Client: The target is an LppA-like lipoprotein from Streptomycetaceae.

Target sequence: MTATPTRLSRRLACTALLVAMLGACSSTPTDRNDTPPVKSKADAQTWAQQITEHMARTAGIEIDPTTVDALFTPCTGRNGETATDDRYILMYSVKSSVPRAQHPEAVRKVRDMLVGEGLTVEGYREFVDGKPDALVDAVHPNSRYTATAETSGSGDRMYLGIITPCLLPPPASVSPTSTS

Starting binder: MKERKFFRSKSGKFSLVVIDIEGDRPTAYVFYPDGTLVKIYSDNYDKILEELKKEDPDLEEIEQ

Predicted complex (target, then binder):
Amino acid sequence: MTATPTRLSRRLACTALLVAMLGACSSTPTDRNDTPPVKSKADAQTWAQQITEHMARTAGIEIDPTTVDALFTPCTGRNGETATDDRYILMYSVKSSVPRAQHPEAVRKVRDMLVGEGLTVEGYREFVDGKPDALVDAVHPNSRYTATAETSGSGDRMYLGIITPCLLPPPASVSPTSTS
Amino acid sequence: MKERKFFRSKSGKFSLVVIDIEGDRPTAYVFYPDGTLVKIYSDNYDKILEELKKEDPDLEEIEQ
Repeated sequence: MTATPTRLSRRLACTALLVAMLGACSSTPTDRNDTPPVKSKADAQTWAQQITEHMARTAGIEIDPTTVDALFTPCTGRNGETATDDRYILMYSVKSSVPRAQHPEAVRKVRDMLVGEGLTVEGYREFVDGKPDALVDAVHPNSRYTATAETSGSGDRMYLGIITPCLLPPPASVSPTSTS
Repeated sequence: MKERKFFRSKSGKFSLVVIDIEGDRPTAYVFYPDGTLVKIYSDNYDKILEELKKEDPDLEEIEQ
């Protein structure tokens, strides 16, 4: 019997086996998301870069490499507690010069690519008040990363972004073995 | 120039909130404890923050 570290009442506390089995059976998957997936910050950034490059190729647009923005931010626990490890979320983005009239078609192509790769679209538009103002937001059901393509600002710019779930960098002694 | 603000939920309603206020369309990235991410777009940062605080009055800004 594995005591699920439920922060709640998973503990067995009585002589009645049915009650004890509730605790043990409700041992809710003991390992579900207790520890974030392991990925180094460098690997996460390379992975995000590759996905945004794929999105850009699909849409027929070119990334402006001077616009790369990578933000690593800590993840907190369910009750707002600070984690005791170096877990992080990467928010990665790039921009592209794209004539505004082309934004709806570019986002449509990215949407179709993301859906074809198994992501679920959670936000989509092509126009706001009759003007091109495009957006696709999608989430990968297994990896739980978010991919976005959208109109950026009032001009001829598009934004391509990747947001990771909470990830854990490998310990220094294990770093080389966790590559790829 | 990027300008971002970070918030935590003392009640545990959210795991992390990041609000990107650069440009003319502020965006909130609301991370939930189950790993779900919800994005909120608004015309204005104060409106985003007002809506989030309605959902979680214990929301507080933290260091970047």

Consultant: Every structure and effect discussed here is predicted, and none is measured.

Client: Estimate whether the binder mutations K2D/V18F improve, impair or maintain binding.

Consultant: They are predicted to impair it, so the starting design remains the current lead. Binder K2, in a loop, forms a salt bridge with target D69, while V18, on strand 2, rests against target M91. The variant has no reliable pose. Aspartate may repel D69 and phenylalanine may crowd M91, but their effects cannot be separated.

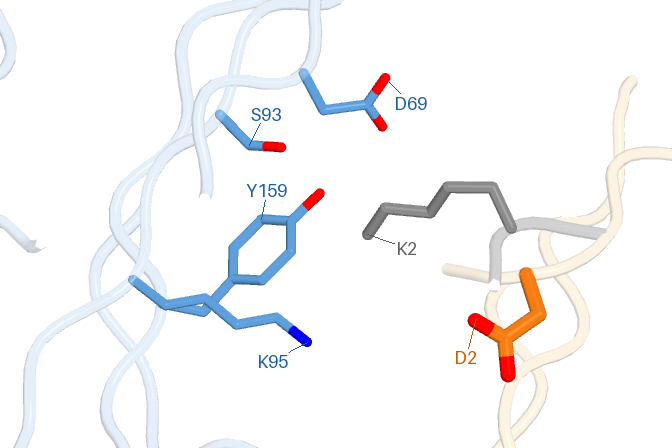
K2D overlaid on the earlier pose near target D69 and K95, with the old side chain gray, the new one orange and target residues blue. In every panel, a dashed line is a polar contact in that particular model; a bond that most other predictions lack is treated as absent in the text.

Client: Could you help me understand how R4Y/V18Y affects recognition of the target?

Consultant: Predicted recognition suffers, and the current lead stays. Binder R4, on strand 1, pairs with target D69 and touches L71, but the variant cannot be placed with confidence. Both variants with an aromatic ring at position 18 fare worse, which suggests limited room beside target M91, though neither isolates that mutation.

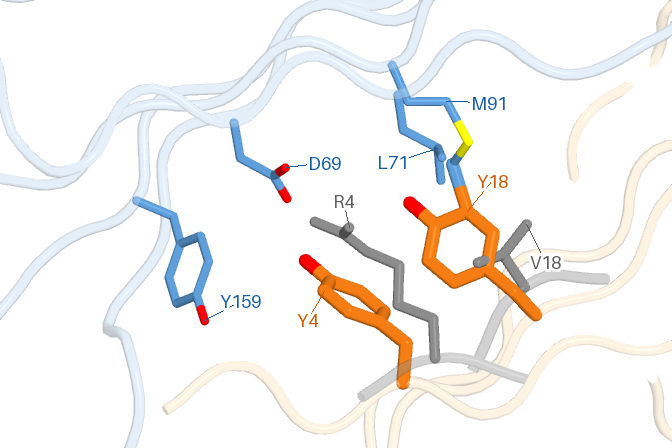
R4Y/V18Y with target D69, L71, M91 and Y159.

Client: Give a verdict on R4H/L16Q: tighter, looser or the same?

Consultant: Tighter, by prediction, and this becomes the current lead. H4 replaces the salt bridge to target D69 with a hydrogen bond and still touches L71. On strand 2, Q16 keeps leucine's contact with target T73 and adds hydrogen bonds to T73 and the P74 backbone. An amide plausibly suits that polar stretch, although either mutation could be responsible. The binder also shifts, bringing its F31 against target M91 and its Q64 into a hydrogen bond with T73.

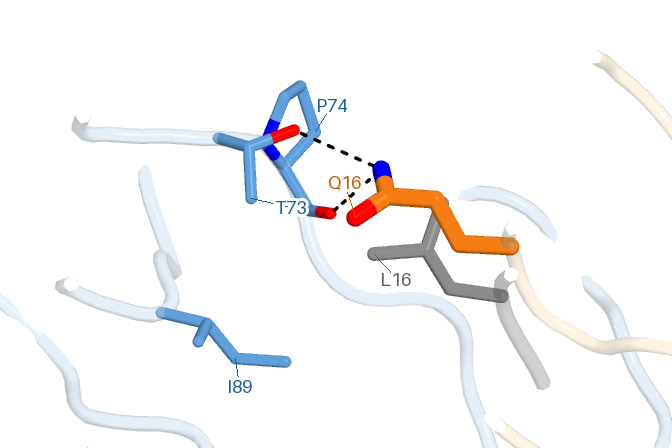
L16Q with target T73, P74 and I89.

Client: Before I put D24G/R25E/Q64F on the order sheet, does it hurt binding?

Consultant: Yes, binding is expected to suffer, so it is dropped. In the current lead, loop residues D24 and Q64 hydrogen-bond to target S154 and T73 respectively, and R25, on strand 3, forms a salt bridge with target D133. No dependable pose emerges for the variant. Losing those polar groups, or facing D133 with another acid, could be the cost.

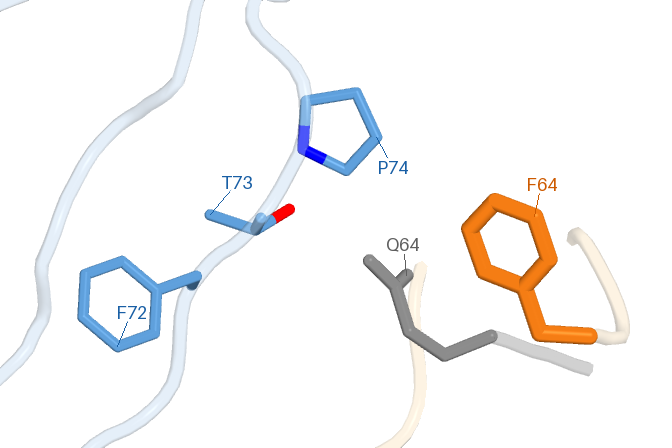
Q64F with target F72, T73 and P74.

Client: What is your estimate for K39N?

Consultant: It likely impairs binding in the model, so lysine stays. Binder K39 reaches from strand 4 to form salt bridges with target D137 and E150. Asparagine is shorter and uncharged, and may suit this acidic patch less well, though its placement is too uncertain to describe.

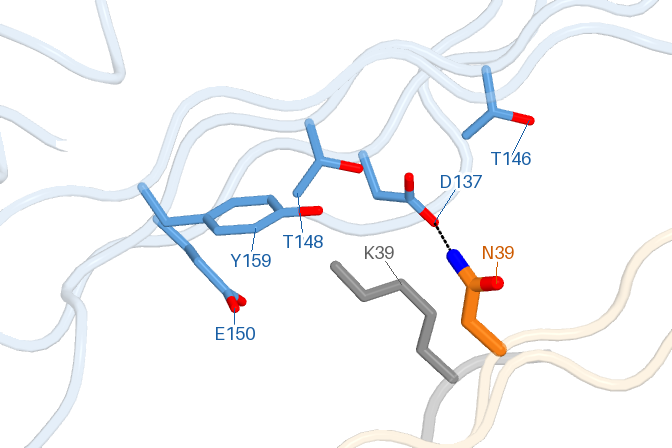
K39N with target D137, T148 and E150.

Client: I wonder what Y29N does to recognition.

Consultant: Predicted recognition improves, and N29 is carried forward. Binder Y29, on strand 3, lies against target M91 and I163 and hydrogen-bonds to Y159. Asparagine retains only the M91 contact. The pose moves: binder Y41 meets target L135, while binder K39 loses its salt bridges and D24 its hydrogen bond. These contacts do not readily explain the gain; perhaps a smaller side chain lets the sheet settle better.

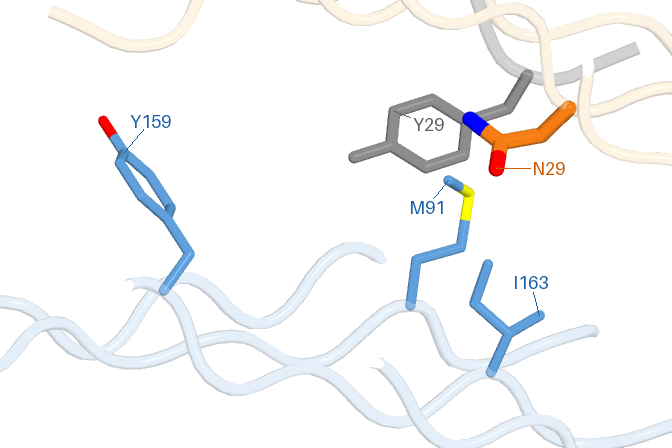
Y29N with target M91, Y159 and I163.

Client: Is binding tighter, looser or the same with H4Y/S15A/P33L?

Consultant: It is computed to be tighter, and all three enter the current lead. Y4 preserves histidine's contacts with target D69 and L71. On strand 2, S15 only grazes target T76, whereas A15 makes a backbone hydrogen bond to it and touches R32. Loop residue L33 keeps proline's contact with target R78 and adds a backbone hydrogen bond with R32. Closer backbone pairing may help, but no single mutation can take the credit.

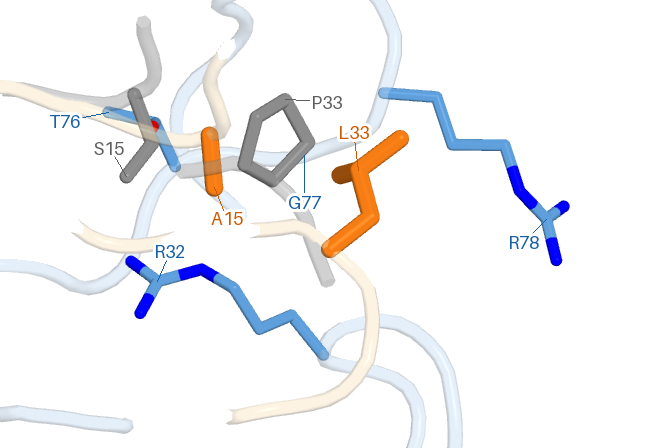
S15A/P33L with target R32, T76, G77 and R78.

Client: Before I order V38Y, does it hurt binding?

Consultant: Yes, predicted binding suffers, and valine stays. Neither side chain at this strand 4 position makes a lasting contact with the target. The pose changes, but the contacts leave the loss unexplained.

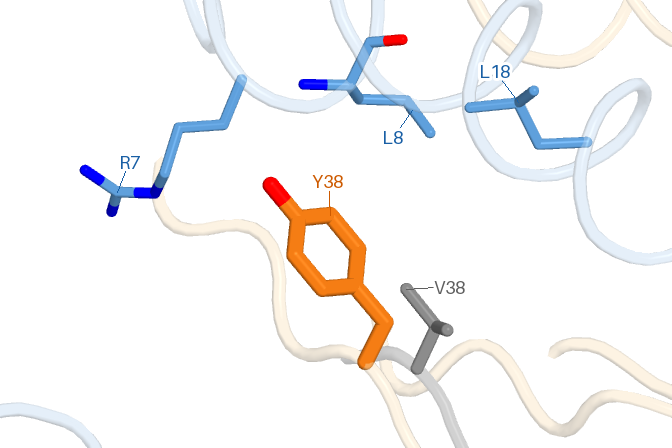
V38Y with target R7, L8 and L18.

Client: Estimate the effect of F6K/Q64E on binding.

Consultant: It is predicted to impair binding greatly, so neither is kept. Binder F6, on strand 1, sits against target L71, and binder Q64 hydrogen-bonds to target T73. The variant has no trustworthy pose. A charged lysine is plausibly a poor partner for leucine, although the new acid at the binder's end may also contribute.

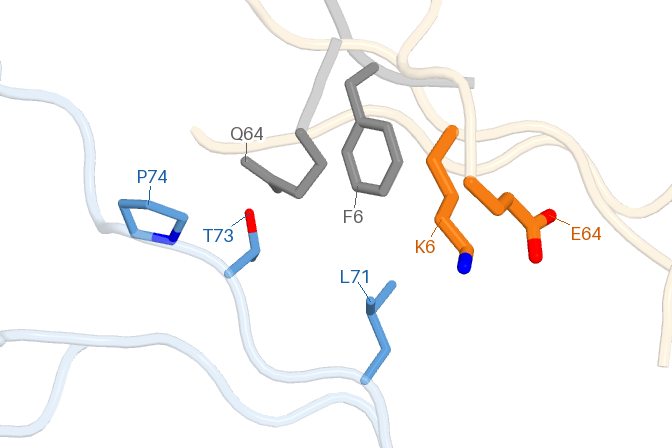
F6K/Q64E with target L71, T73 and P74.

Client: How does L37F affect recognition of the target?

Consultant: Modelled recognition suffers badly, and the current lead stands. Binder L37, on strand 4, nestles against target T146 and I163. Phenylalanine is hydrophobic too, yet gives no convincing pose, so I infer that this spot is sensitive to size and shape.

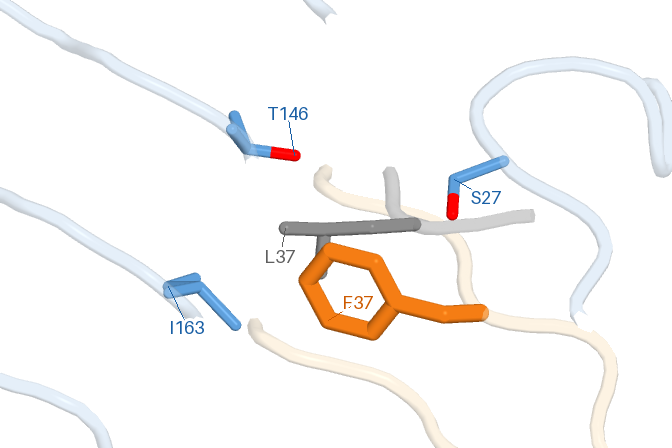
L37F with target S27, T146 and I163.

Client: What is the verdict on K39Y/E55H?

Consultant: Much looser, by prediction, so both are set aside. Binder K39 still touches target D137, while E55, in the binder's helix, has no consistent target contact. The variant's pose is unresolved. Together with K39N, this suggests that a flexible, positive side chain suits position 39, though an indirect effect of E55H remains possible.

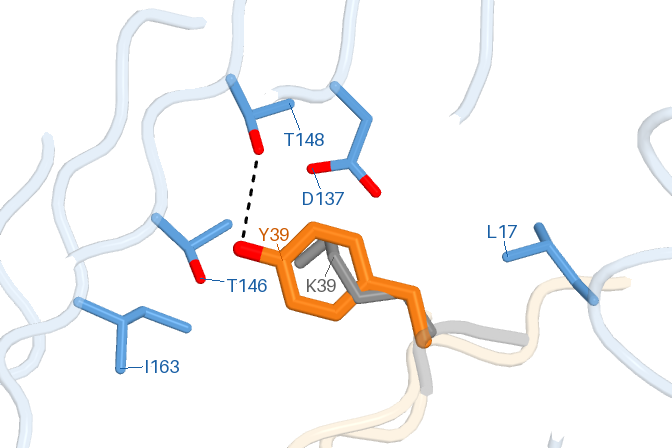
K39Y with target D137, T146, T148 and I163.

Client: Before F6A goes on the order sheet, does it hurt binding?

Consultant: Yes, expected binding falls sharply, so F6 stays. Alanine removes the ring that covers target L71, and the binder no longer has a well-defined placement. This single mutation shows that the predictions depend on F6, probably through hydrophobic packing.

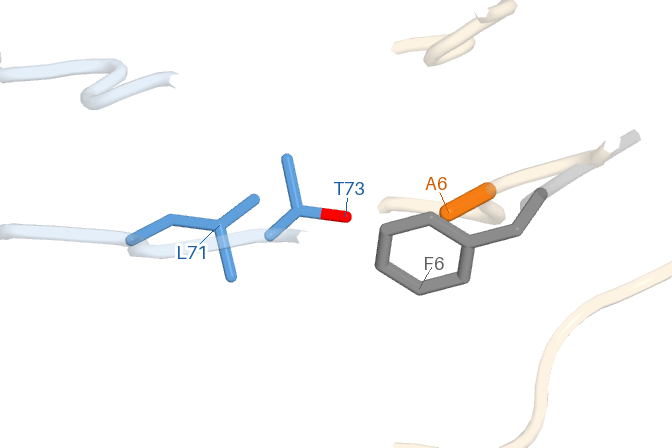
F6A with target L71 and T73.

Client: Would A15S/L37D improve, impair or maintain binding?

Consultant: It is predicted to impair it severely, and the current lead is unchanged. S15 keeps the backbone hydrogen bond to target T76 but loses alanine's contact with R32. D37 hydrogen-bonds to target T146, giving up leucine's packing there and on I163. The binder shifts, and its K39 leaves target D137. A charge beside the nonpolar I163 is plausibly costly, but serine may share the blame.

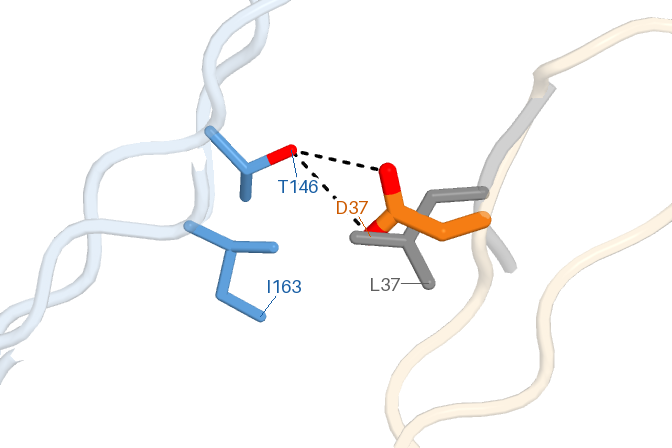
L37D with target T146 and I163.

Client: Help me understand the effect of K2I/E22D on recognition.

Consultant: Recognition improves in the prediction, making this the current lead. Binder K2 touches target D69 but lies near the positive K95. I2 instead rests against target K95 and Y159. On strand 2, D22 keeps glutamate's salt bridge with K95 and adds a hydrogen bond to target S152. Relief of charge repulsion, the added bond or both could account for the gain.

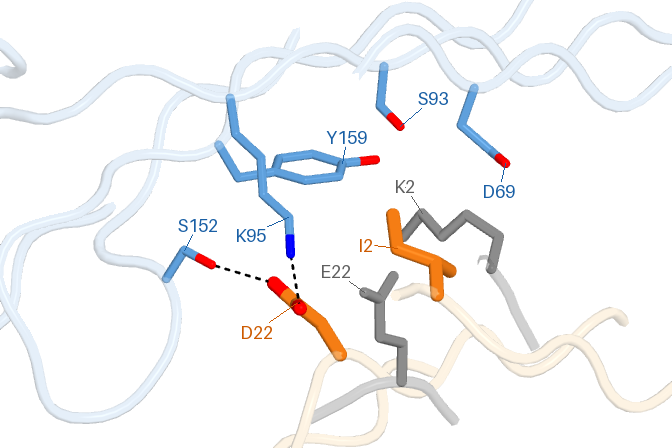
K2I/E22D with target D69, K95, S152 and Y159.

Client: Tighter, looser or the same for L33P/E61Q?

Consultant: Tighter, as modelled, and both are carried forward. In the current lead, L33 touches target G77 and R78. The restored proline touches R78 and makes a backbone hydrogen bond with target R32. Elsewhere, binder Y4, A15 and Q16 gain packing on target M91, R78 and T76 respectively. Loop position 61 has no stable target contact either way, but could act indirectly. Leucine at 33 may therefore have been a passenger in the earlier gain.

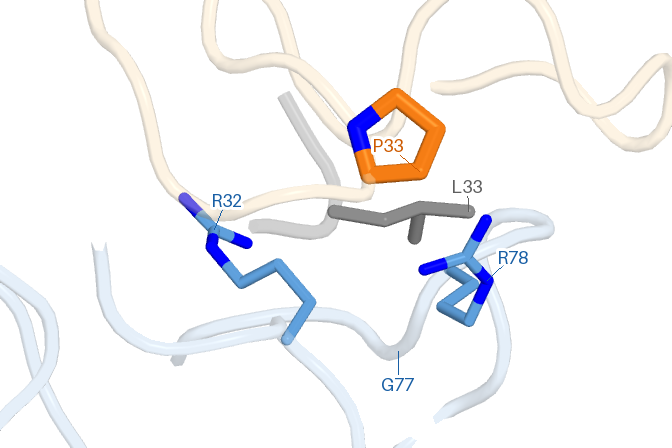
L33P with target R32, G77 and R78.

Client: If I order A15S alone, does it hurt binding?

Consultant: Yes, computed binding weakens, so alanine stays. Serine retains the backbone hydrogen bond to target T76 but loses the packing on R78. Binder Q16 and F31 also lose interactions with target R32. A small nonpolar side chain seems to fit best beside this target loop. The drop is milder than with A15S/L37D, suggesting that aspartate adds its own penalty, though the backgrounds differ.

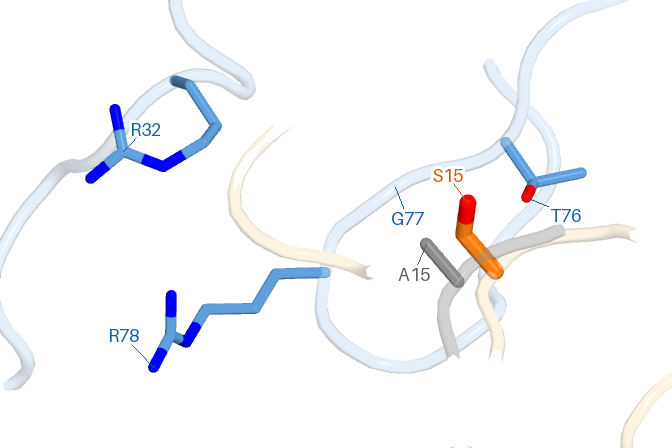
A15S with target R32, T76, G77 and R78.

Client: Estimate what N29Y/F31Y does to binding.

Consultant: It is expected to impair binding greatly, and neither is kept. Y29 lies against target M91 and I163, which N29 only brushes. Also on strand 3, Y31 retains phenylalanine's contacts with target R32 and I89 but loses I163. The earlier Y29N result argues against tyrosine at 29, and the added hydroxyl at 31 may disturb a nonpolar contact as well.

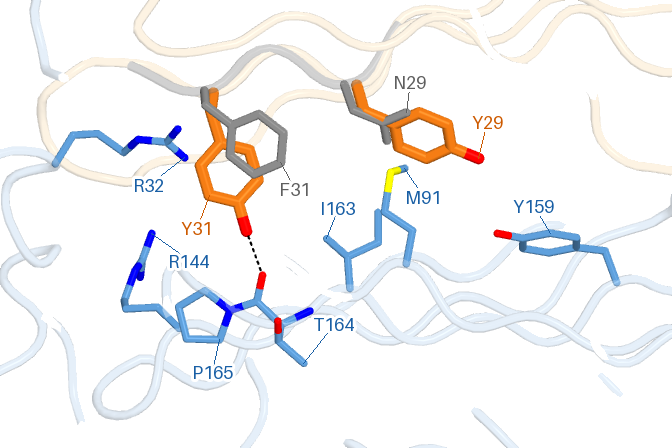
N29Y/F31Y with target R32, M91, Y159 and I163.

Client: Which design comes out best overall?

Consultant: The current lead reached with L33P/E61Q. It differs from the start by K2I/R4Y/S15A/L16Q/E22D/Y29N/E61Q, is predicted to be far better, and has a confidently modelled interface.

Final binder: MIEYKFFRSKSGKFAQVVIDIDGDRPTANVFYPDGTLVKIYSDNYDKILEELKKEDPDLEQIEQ

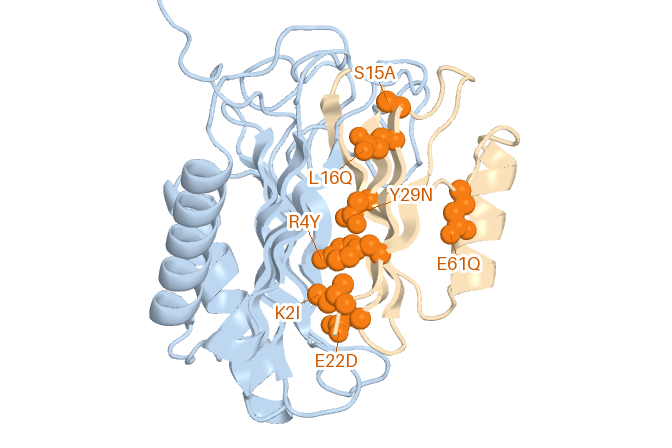
The whole final complex, with the target pale blue, the binder pale orange and side chains that differ from the start as orange spheres.

Client: What does this target want from a binder?

Consultant: The predictions favor a sheet with well-fitted hydrophobic side chains: binder F6 on target L71, V18 on M91, F31 on I89 and I163, L37 on I163, and Y41 on L135. Single mutations support the large ring at 6 and leucine at 37, as well as alanine at 15, asparagine over tyrosine at 29, and lysine at 39 beside target D137.

Around that core, they favor polar partners: binder Y4 for target D69, Q16 for R32 and the P74 and T76 backbone, D22 for K95 and S152, R25 for D133, and Q64 for T73. An uncharged residue at binder position 2 also appears to suit target K95. These preferences come from combined mutations, so they are less certain.

The predictions argue against shrinking F6, putting serine at 15, placing phenylalanine or aspartate at 37, introducing tyrosine at 29 or 38, and giving up K39. More tentatively, they disfavor aromatic rings at 18 and tyrosine at 31.